Biochemist: What surface of the target does this minibinder cover? The target is integration host factor subunit alpha from Bacillota, and these are the sequences.

Target: MASTNEVVYKKDLVVELAEKENLTKVEAERRIDVVFDMVTEKLEAGKDVKLANFFNFFNRKRGEKKAKNPQTGEDMIIHATKTVVAKMTKPLKDRIQGKK

Starting binder: QPPSEREQYYNFLLITMMAAGRLFKLAEEKPGLSDDELEAYLKRYAEEIAEELGVSTENFEFELEDD

A model of the two together, with the target as the first chain:
Amino acid sequence: MASTNEVVYKKDLVVELAEKENLTKVEAERRIDVVFDMVTEKLEAGKDVKLANFFNFFNRKRGEKKAKNPQTGEDMIIHATKTVVAKMTKPLKDRIQGKK
Amino acid sequence: QPPSEREQYYNFLLITMMAAGRLFKLAEEKPGLSDDELEAYLKRYAEEIAEELGVSTENFEFELEDD
């Protein structure tokens, strides 16, 4: 039987950090939020964030697309969108797969 | 009101971390996952977690880094 009930939520990380670092839950949550906020700010600013041994986060613009207007048949431009990609680093993949 | 851009990035990071945690647990139960299987589970878990949190992954993608 596979246990599917073991989901690690943010609150679980907060509790674990508090225990490991002898902090209150409030202090632990604030520290986790500061890190999240820093990464969020860089991505929002269009910068890539590379976290060695974890994930690399890239901003990618989907280019403008030409499409046909279904009513007129004339060309139209679909606006570019921002997409963020989380790419799992090879060291993290190796850890998950049990490679040393 | 739709979530702010800041909230969307925050949720994206949270989903990424939670999906990684699920992958570690899965790998304990199913050793020997291939790269293709791992990527498929990563994407599936991200979608499931987003649904649990009530957030969209429309502008976010999850991949393995190429060798």
């Amino acid at each position: 039987m596979a246990s599917t009930n073991e989901v690690v939520y943010k609150k679980d990380l907060v509790v674990e950090l508090a225990e490991k670092e002898n902090l209150t839950k409030v202090e632990a949550e604030r520290r986790i939020d500061v890190v999240f906020d820093m990464v969020t700010e860089k991505l929002e600013a269009g910068k890539d964030v590379k976290l060695a041994n974890f994930f690399n986060f890239f901003n990618r613009k989907r280019g403008e697309k030409k499409a046909k207007n279904p009513q007129t048949g004339e060309d139209m431009i679909i606006h570019a969108t921002k997409t963020v990609v989380a790419k799992m680093t090879k060291p993290l993949k190796d850890r998950i797969q049990g490679k040393k | 009101q739709p979530p702010s851009e800041r909230e969307q990035y925050y949720n994206f990071l949270l989903i990424t971390m939670m999906a990684a945690g699920r992958l570690f647990k899965l790998a304990e139960e199913k050793p020997g996952l291939s790269d293709d299987e791992l990527e498929a589970y990563l994407k599936r878990y991200a979608e499931e977690i987003a649904e649990e949190l009530g957030v969209s992954t429309e502008n976010f993608e999850f991949e393995l880094e190429d060798d």

Structural biologist: It covers a largely hydrophobic face with charged edges. The binder's first helix lies across target Phe36, Thr40, Phe55 and Phe57 and reaches Ile96, while a binder strand pairs with the target's backbone from Val84 to Met88. The structures and changes in binding I describe all come from computation, not measurement. Each variant is compared with the reference, the best design so far.

Biochemist: What does Glu61Leu + Asp67Glu do?

Structural biologist: Predicted binding is about the same. Leu61, on the binder's strand, loses the salt bridge to target Arg60 but keeps the backbone pairing. At the tail, Glu67 gives up the bridge to target Lys93. Neither charge pair seems essential.

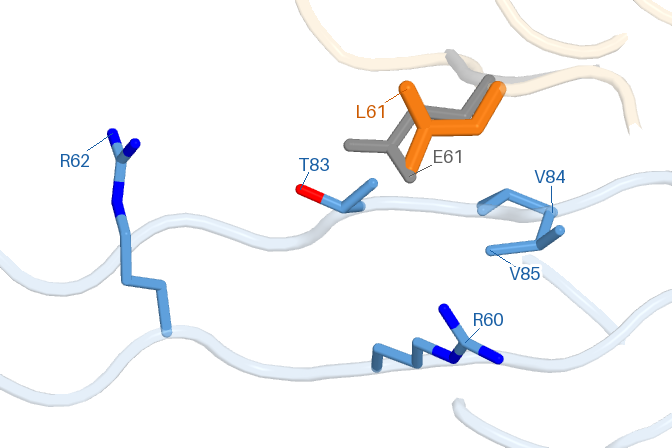
Glu61Leu near target Arg60, Thr83 and Val85, with the old side chain gray, the new one orange and target residues blue. Only one of the repeated predictions is pictured each time, with dashes for its possible hydrogen bonds; the description keeps to bonds found in a majority of the models.

Biochemist: And Leu14Met + Asn59Gly?

Structural biologist: The modelled interface is no better or worse. Met14, in the first helix, covers target Lys10 and Phe36 as leucine does. Loop residue 59 bonds to target Val84 through its backbone, which glycine can also do.

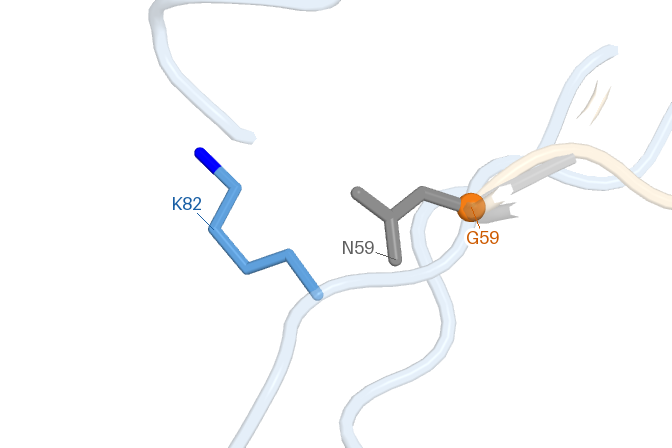
Asn59Gly beside target Lys82.

Biochemist: How does Glu29Tyr + Glu52Ala fare?

Structural biologist: It makes little difference to predicted binding. Both glutamates only graze the target's N-terminal stretch. Tyr29 finds no lasting partner, and Ala52, in the second helix, rests against target Val7.

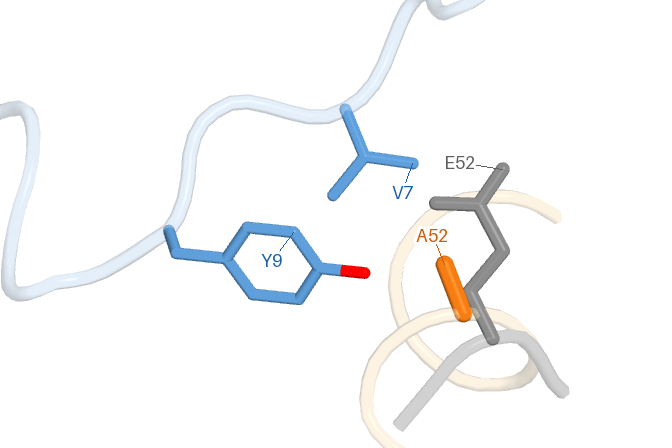
Glu52Ala with target Val7 and Tyr9.

Biochemist: What about Arg22Gln?

Structural biologist: Predicted binding holds level. Arg22, in the first helix, brushes target Val7, whereas glutamine hydrogen-bonds to the backbone of target Glu6. An exposed bond like this may gain little over bonding to water.

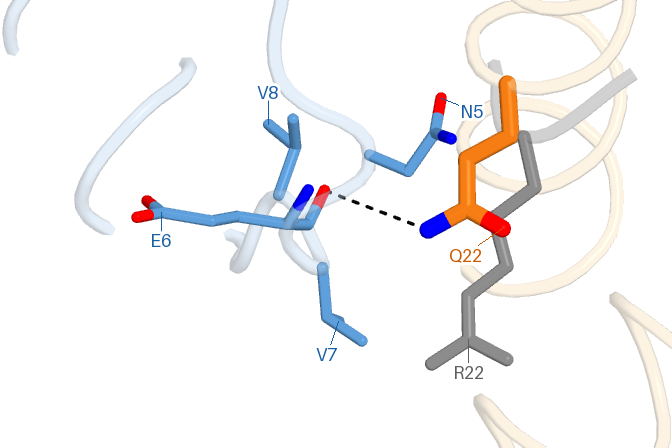
Arg22Gln alongside target Asn5 to Val8.

Biochemist: Does Asp35Glu + Phe62Trp change anything?

Structural biologist: It is a comparable predicted binder. Glu35, in the second helix, keeps the salt bridge to target Lys93 but drops the hydrogen bond to Gln97. On the strand, Trp62 meets target Ala86 as phenylalanine does, so the larger ring reaches no new partner.

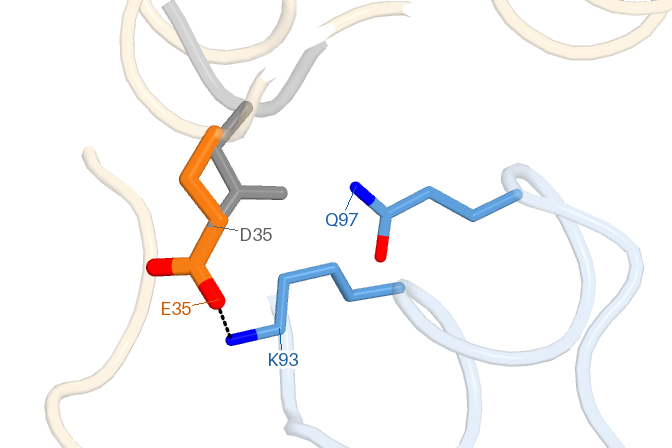
Asp35Glu with target Lys93 and Gln97.

Biochemist: What happens with Arg6Thr + Glu52Tyr?

Structural biologist: No real change in binding is predicted. Arg6, early in the first helix, forms salt bridges with target Asp37 and Glu41; threonine instead hydrogen-bonds to Glu44. Binder Tyr52 settles against target Tyr9. The gains may offset the losses, or both may be small.

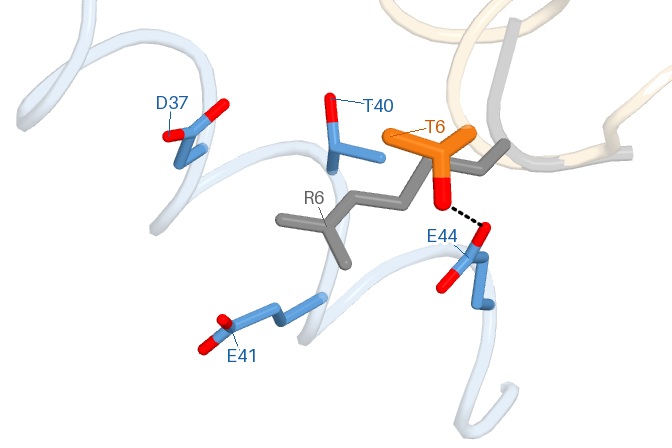
Arg6Thr among target Asp37, Thr40, Glu41 and Glu44.

Biochemist: And Arg6Phe + Arg22Tyr?

Structural biologist: Predicted binding stays about where it is. Phe6 trades the salt bridges for packing against target Asp37, Thr40 and Glu44. Tyr22 lies along target Glu6 and Val7, bonding to the backbone of Glu6. This acidic patch apparently does not require a positive charge opposite it.

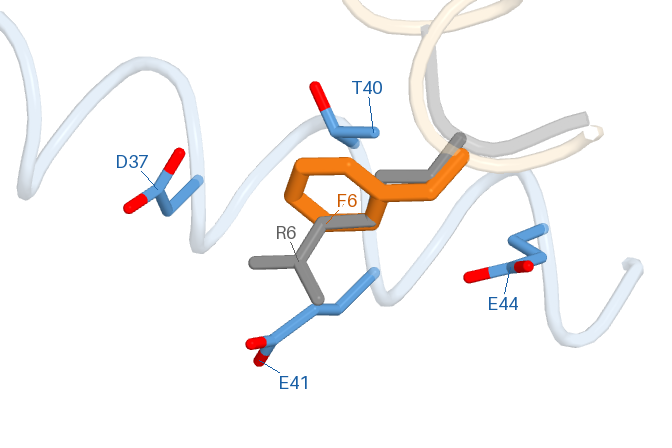
Arg6Phe facing target Asp37, Thr40, Glu41 and Glu44.

Biochemist: What is the result for Leu23His + Leu33Asp?

Structural biologist: Predicted binding is far weaker. In the reference, binder Leu23 leans on target Ile96, and the backbone of loop residue Leu33 bonds to target Gln97. The variant cannot be placed reliably, so its contacts are unknown. Polar replacements might spoil the hydrophobic contact or the binder's own fold, but neither mutation can be blamed individually.

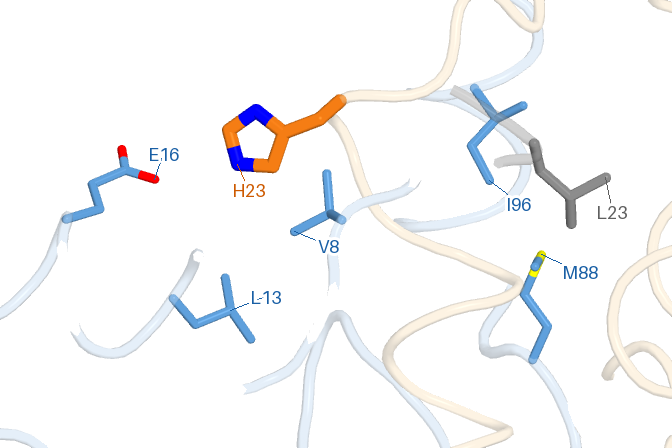
Leu23His, with the variant overlaid on the reference pose, near target Leu13, Met88 and Ile96.

Biochemist: How about Glu52Met?

Structural biologist: The modelled interface is essentially as good as before. Methionine swaps a glancing touch on target Tyr9 for packing against Val7, a peripheral contact that seems to add little.

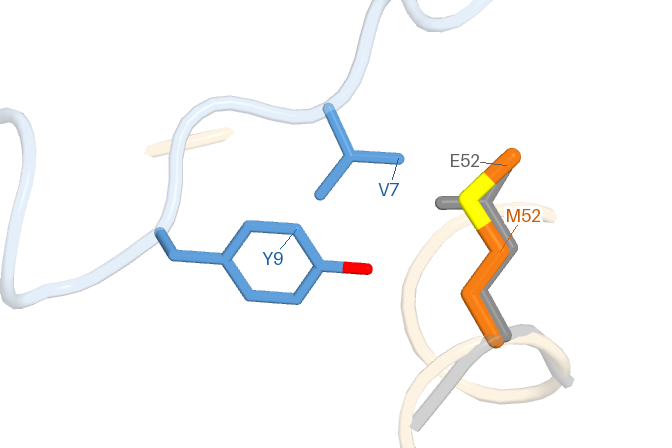
Glu52Met next to target Val7 and Tyr9.

Biochemist: What does Leu64Lys do?

Structural biologist: It is a poorer predicted binder. Leu64, at the end of the strand, sits against target Met88, while lysine holds no stable contact. Neighbouring binder Glu63 also loses its backbone pairing with Met88, and a new salt bridge from binder Glu39 to target Lys93 does not make up the difference. I infer that leucine's hydrophobic packing holds this end of the strand down.

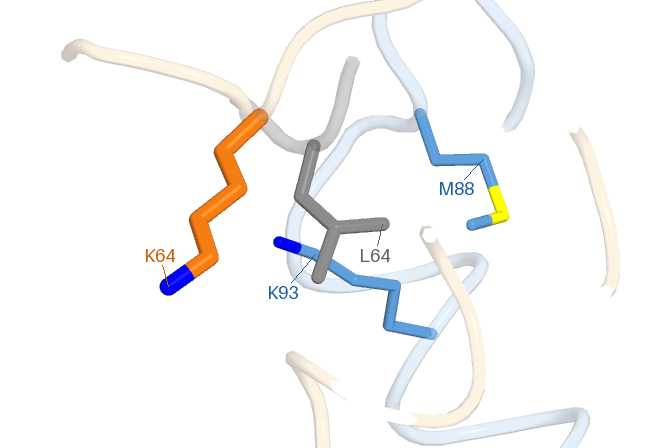
Leu64Lys with target Met88 and Lys93.

Biochemist: And Glu29Asp + Glu63Arg?

Structural biologist: Binding is predicted to be much the same. Asp29 stays at the fringe. Arg63 retains the backbone bonds to target Ala86 and Met88, although both it and binder Glu61 now lack the salt bridge to target Arg60. The backbone pairing appears to matter more than these charges.

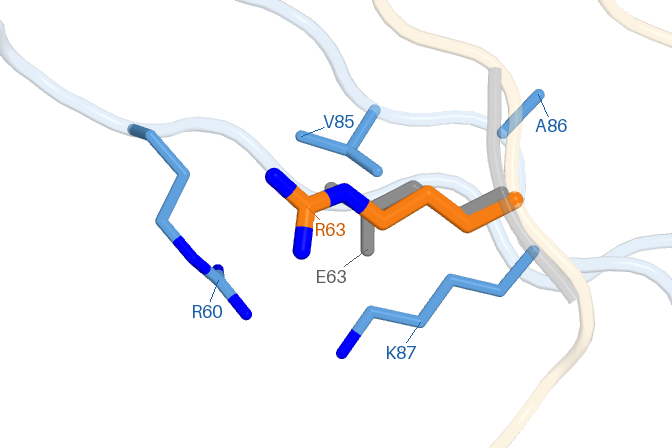
Glu63Arg near target Arg60, Val85, Ala86 and Lys87.

Biochemist: What about Asp67Ile?

Structural biologist: Predicted binding barely moves. The binder's terminal aspartate touches target Lys90 and pairs with Lys93, and isoleucine does neither. A charge pair at a chain end is probably too mobile to contribute much.

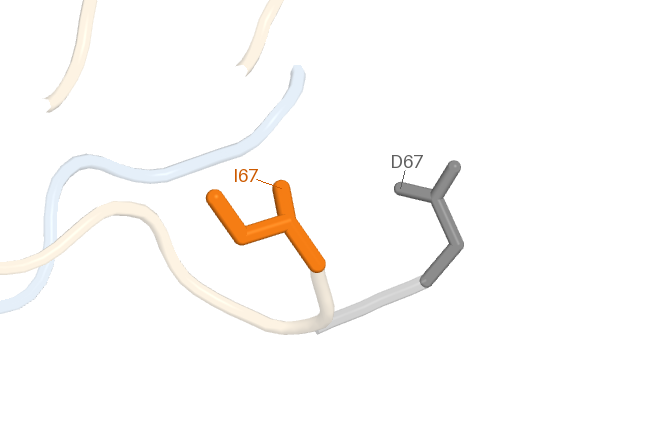
Asp67Ile, with the old binder overlaid on the new pose and no target residue close enough to draw.

Biochemist: How does Tyr9Ile come out?

Structural biologist: Predicted binding is stronger, and this becomes the reference. Ile9, in the first helix, keeps tyrosine's contacts with target Thr40, Leu43 and Glu44 but no longer reaches Val84. Meanwhile binder Leu13 gains target Thr40, binder Met17 gains the target's Leu13, and binder Leu64 gains target Lys93. The smaller aliphatic side chain may let the helix seat more snugly.

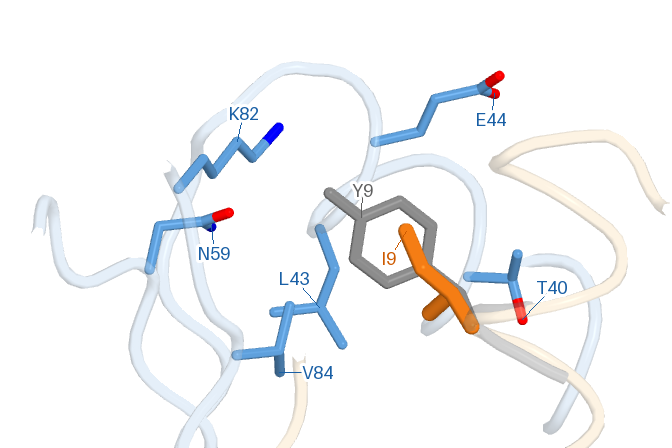
Tyr9Ile with target Thr40, Leu43, Glu44 and Val84.

Biochemist: With that in place, what does Arg6Lys do?

Structural biologist: The two are similar predicted binders. In this reference, Arg6 bridges to target Glu41 and Glu44. Lysine keeps the Glu41 bridge and the packing against Thr40 and Glu44, a conservative exchange.

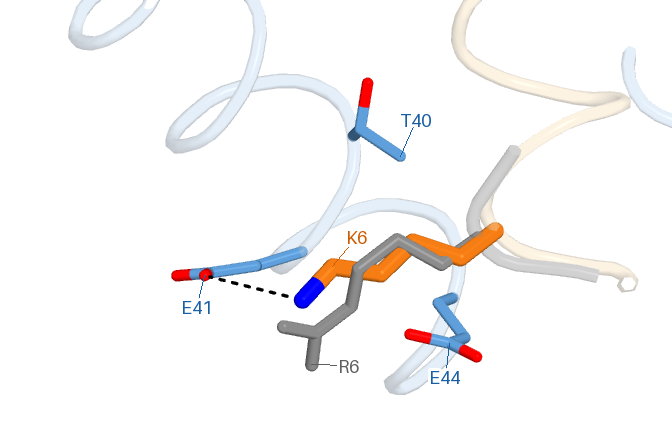
Arg6Lys opposite target Thr40, Glu41 and Glu44.

Biochemist: And Glu52Lys?

Structural biologist: Predicted binding is effectively unchanged. Glutamate skims target Val7 and Tyr9, and lysine skims only Tyr9. With so little contact, the sign of the charge seems unimportant.

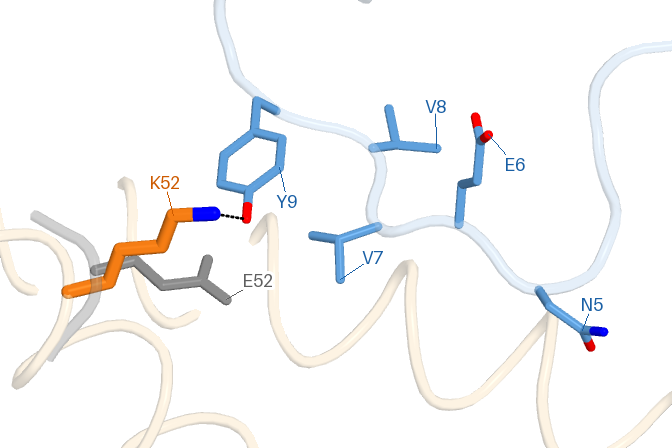
Glu52Lys beside target Asn5 to Tyr9.

Biochemist: What happens with Glu5Arg + Arg6His?

Structural biologist: The pair is predicted to boost binding, and it joins Ile9 in the reference. Binder Glu5 forms a salt bridge with target Lys82 but sits close to the like-charged Glu44. Arg5 removes that pairing of negative charges and hydrogen-bonds to the backbone of Lys82. His6 still lies against target Thr40 and Glu44, with a hydrogen bond to Glu44 replacing the salt bridges. Relief of repulsion is plausible, but neither mutation appears alone, so the credit stays with the pair.

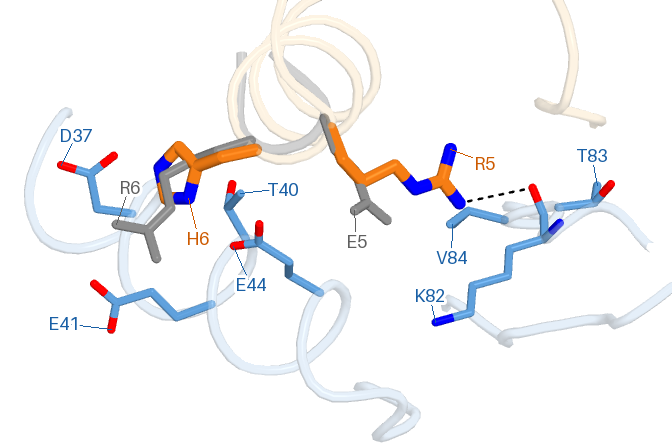
Glu5Arg + Arg6His with target Asp37, Thr40, Glu44 and Lys82.

Biochemist: What about Asn59Gly by itself?

Structural biologist: It leaves predicted binding about level. The backbone bond to target Val84 persists, again suggesting that the asparagine side chain is dispensable.

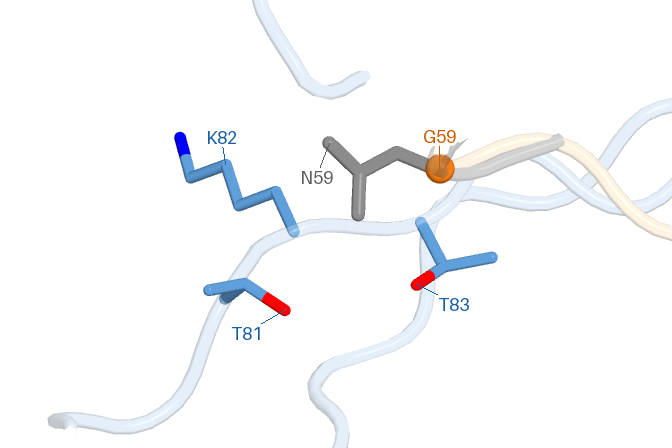
Asn59Gly near target Thr81, Lys82 and Thr83.

Biochemist: And Gly21Asn + Glu52His?

Structural biologist: The modelled interface improves, and both mutations enter the reference. Gly21, in the first helix, has no consistent partner, while asparagine lightly touches target Val8. Glu52 by now hydrogen-bonds to target Tyr9; histidine keeps such a bond and adds packing against that residue. Binder His6 also gains a hydrogen bond to target Asp37. Combining a ring with a hydrogen bond may help at 52, but packing there brings no gain in the Tyr52 variant, and Asn21 could contribute.

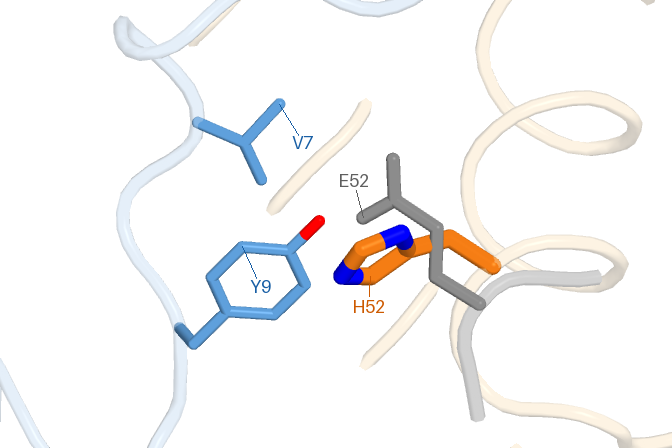
Glu52His with target Val7 and Tyr9.

Biochemist: Which design is best overall?

Structural biologist: The one carrying Glu5Arg + Arg6His + Tyr9Ile + Gly21Asn + Glu52His. Its predicted binding is far stronger than the starting design's, and its interface is modelled with confidence.

Final binder: QPPSRHEQIYNFLLITMMAANRLFKLAEEKPGLSDDELEAYLKRYAEEIAEHLGVSTENFEFELEDD

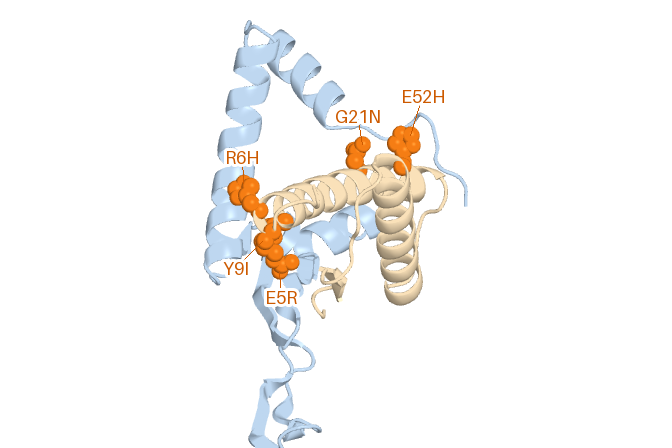
The final complex, with the target pale blue, the binder pale orange and the side chains that differ from the start as orange spheres.

Biochemist: So what does this target want from a binder?

Structural biologist: The predictions favor a hydrophobic helix face alongside a paired strand. Binder Phe12, Leu13, Thr16, Met17 and Ala20 cover the target's aromatic patch of Phe36, Phe54, Phe55 and Phe57, and binder Leu23 and Phe24 meet target Ile96, though most of that rests on modelled contacts rather than mutations. Binder residues 59 to 65 supply backbone bonds along target Val84 to Met88, with hydrophobic Leu64 against Met88.

At binder position 9, the predictions prefer compact isoleucine to tyrosine. They favor Arg5 with His6 near the target's acidic patch, and Asn21 with His52 near target Val8 and Tyr9, each as a pair. The exposed salt bridges from binder positions 61, 63 and 67 look optional. What they disfavor is lysine in place of Leu64, and replacing Leu23 and Leu33 together with histidine and aspartate.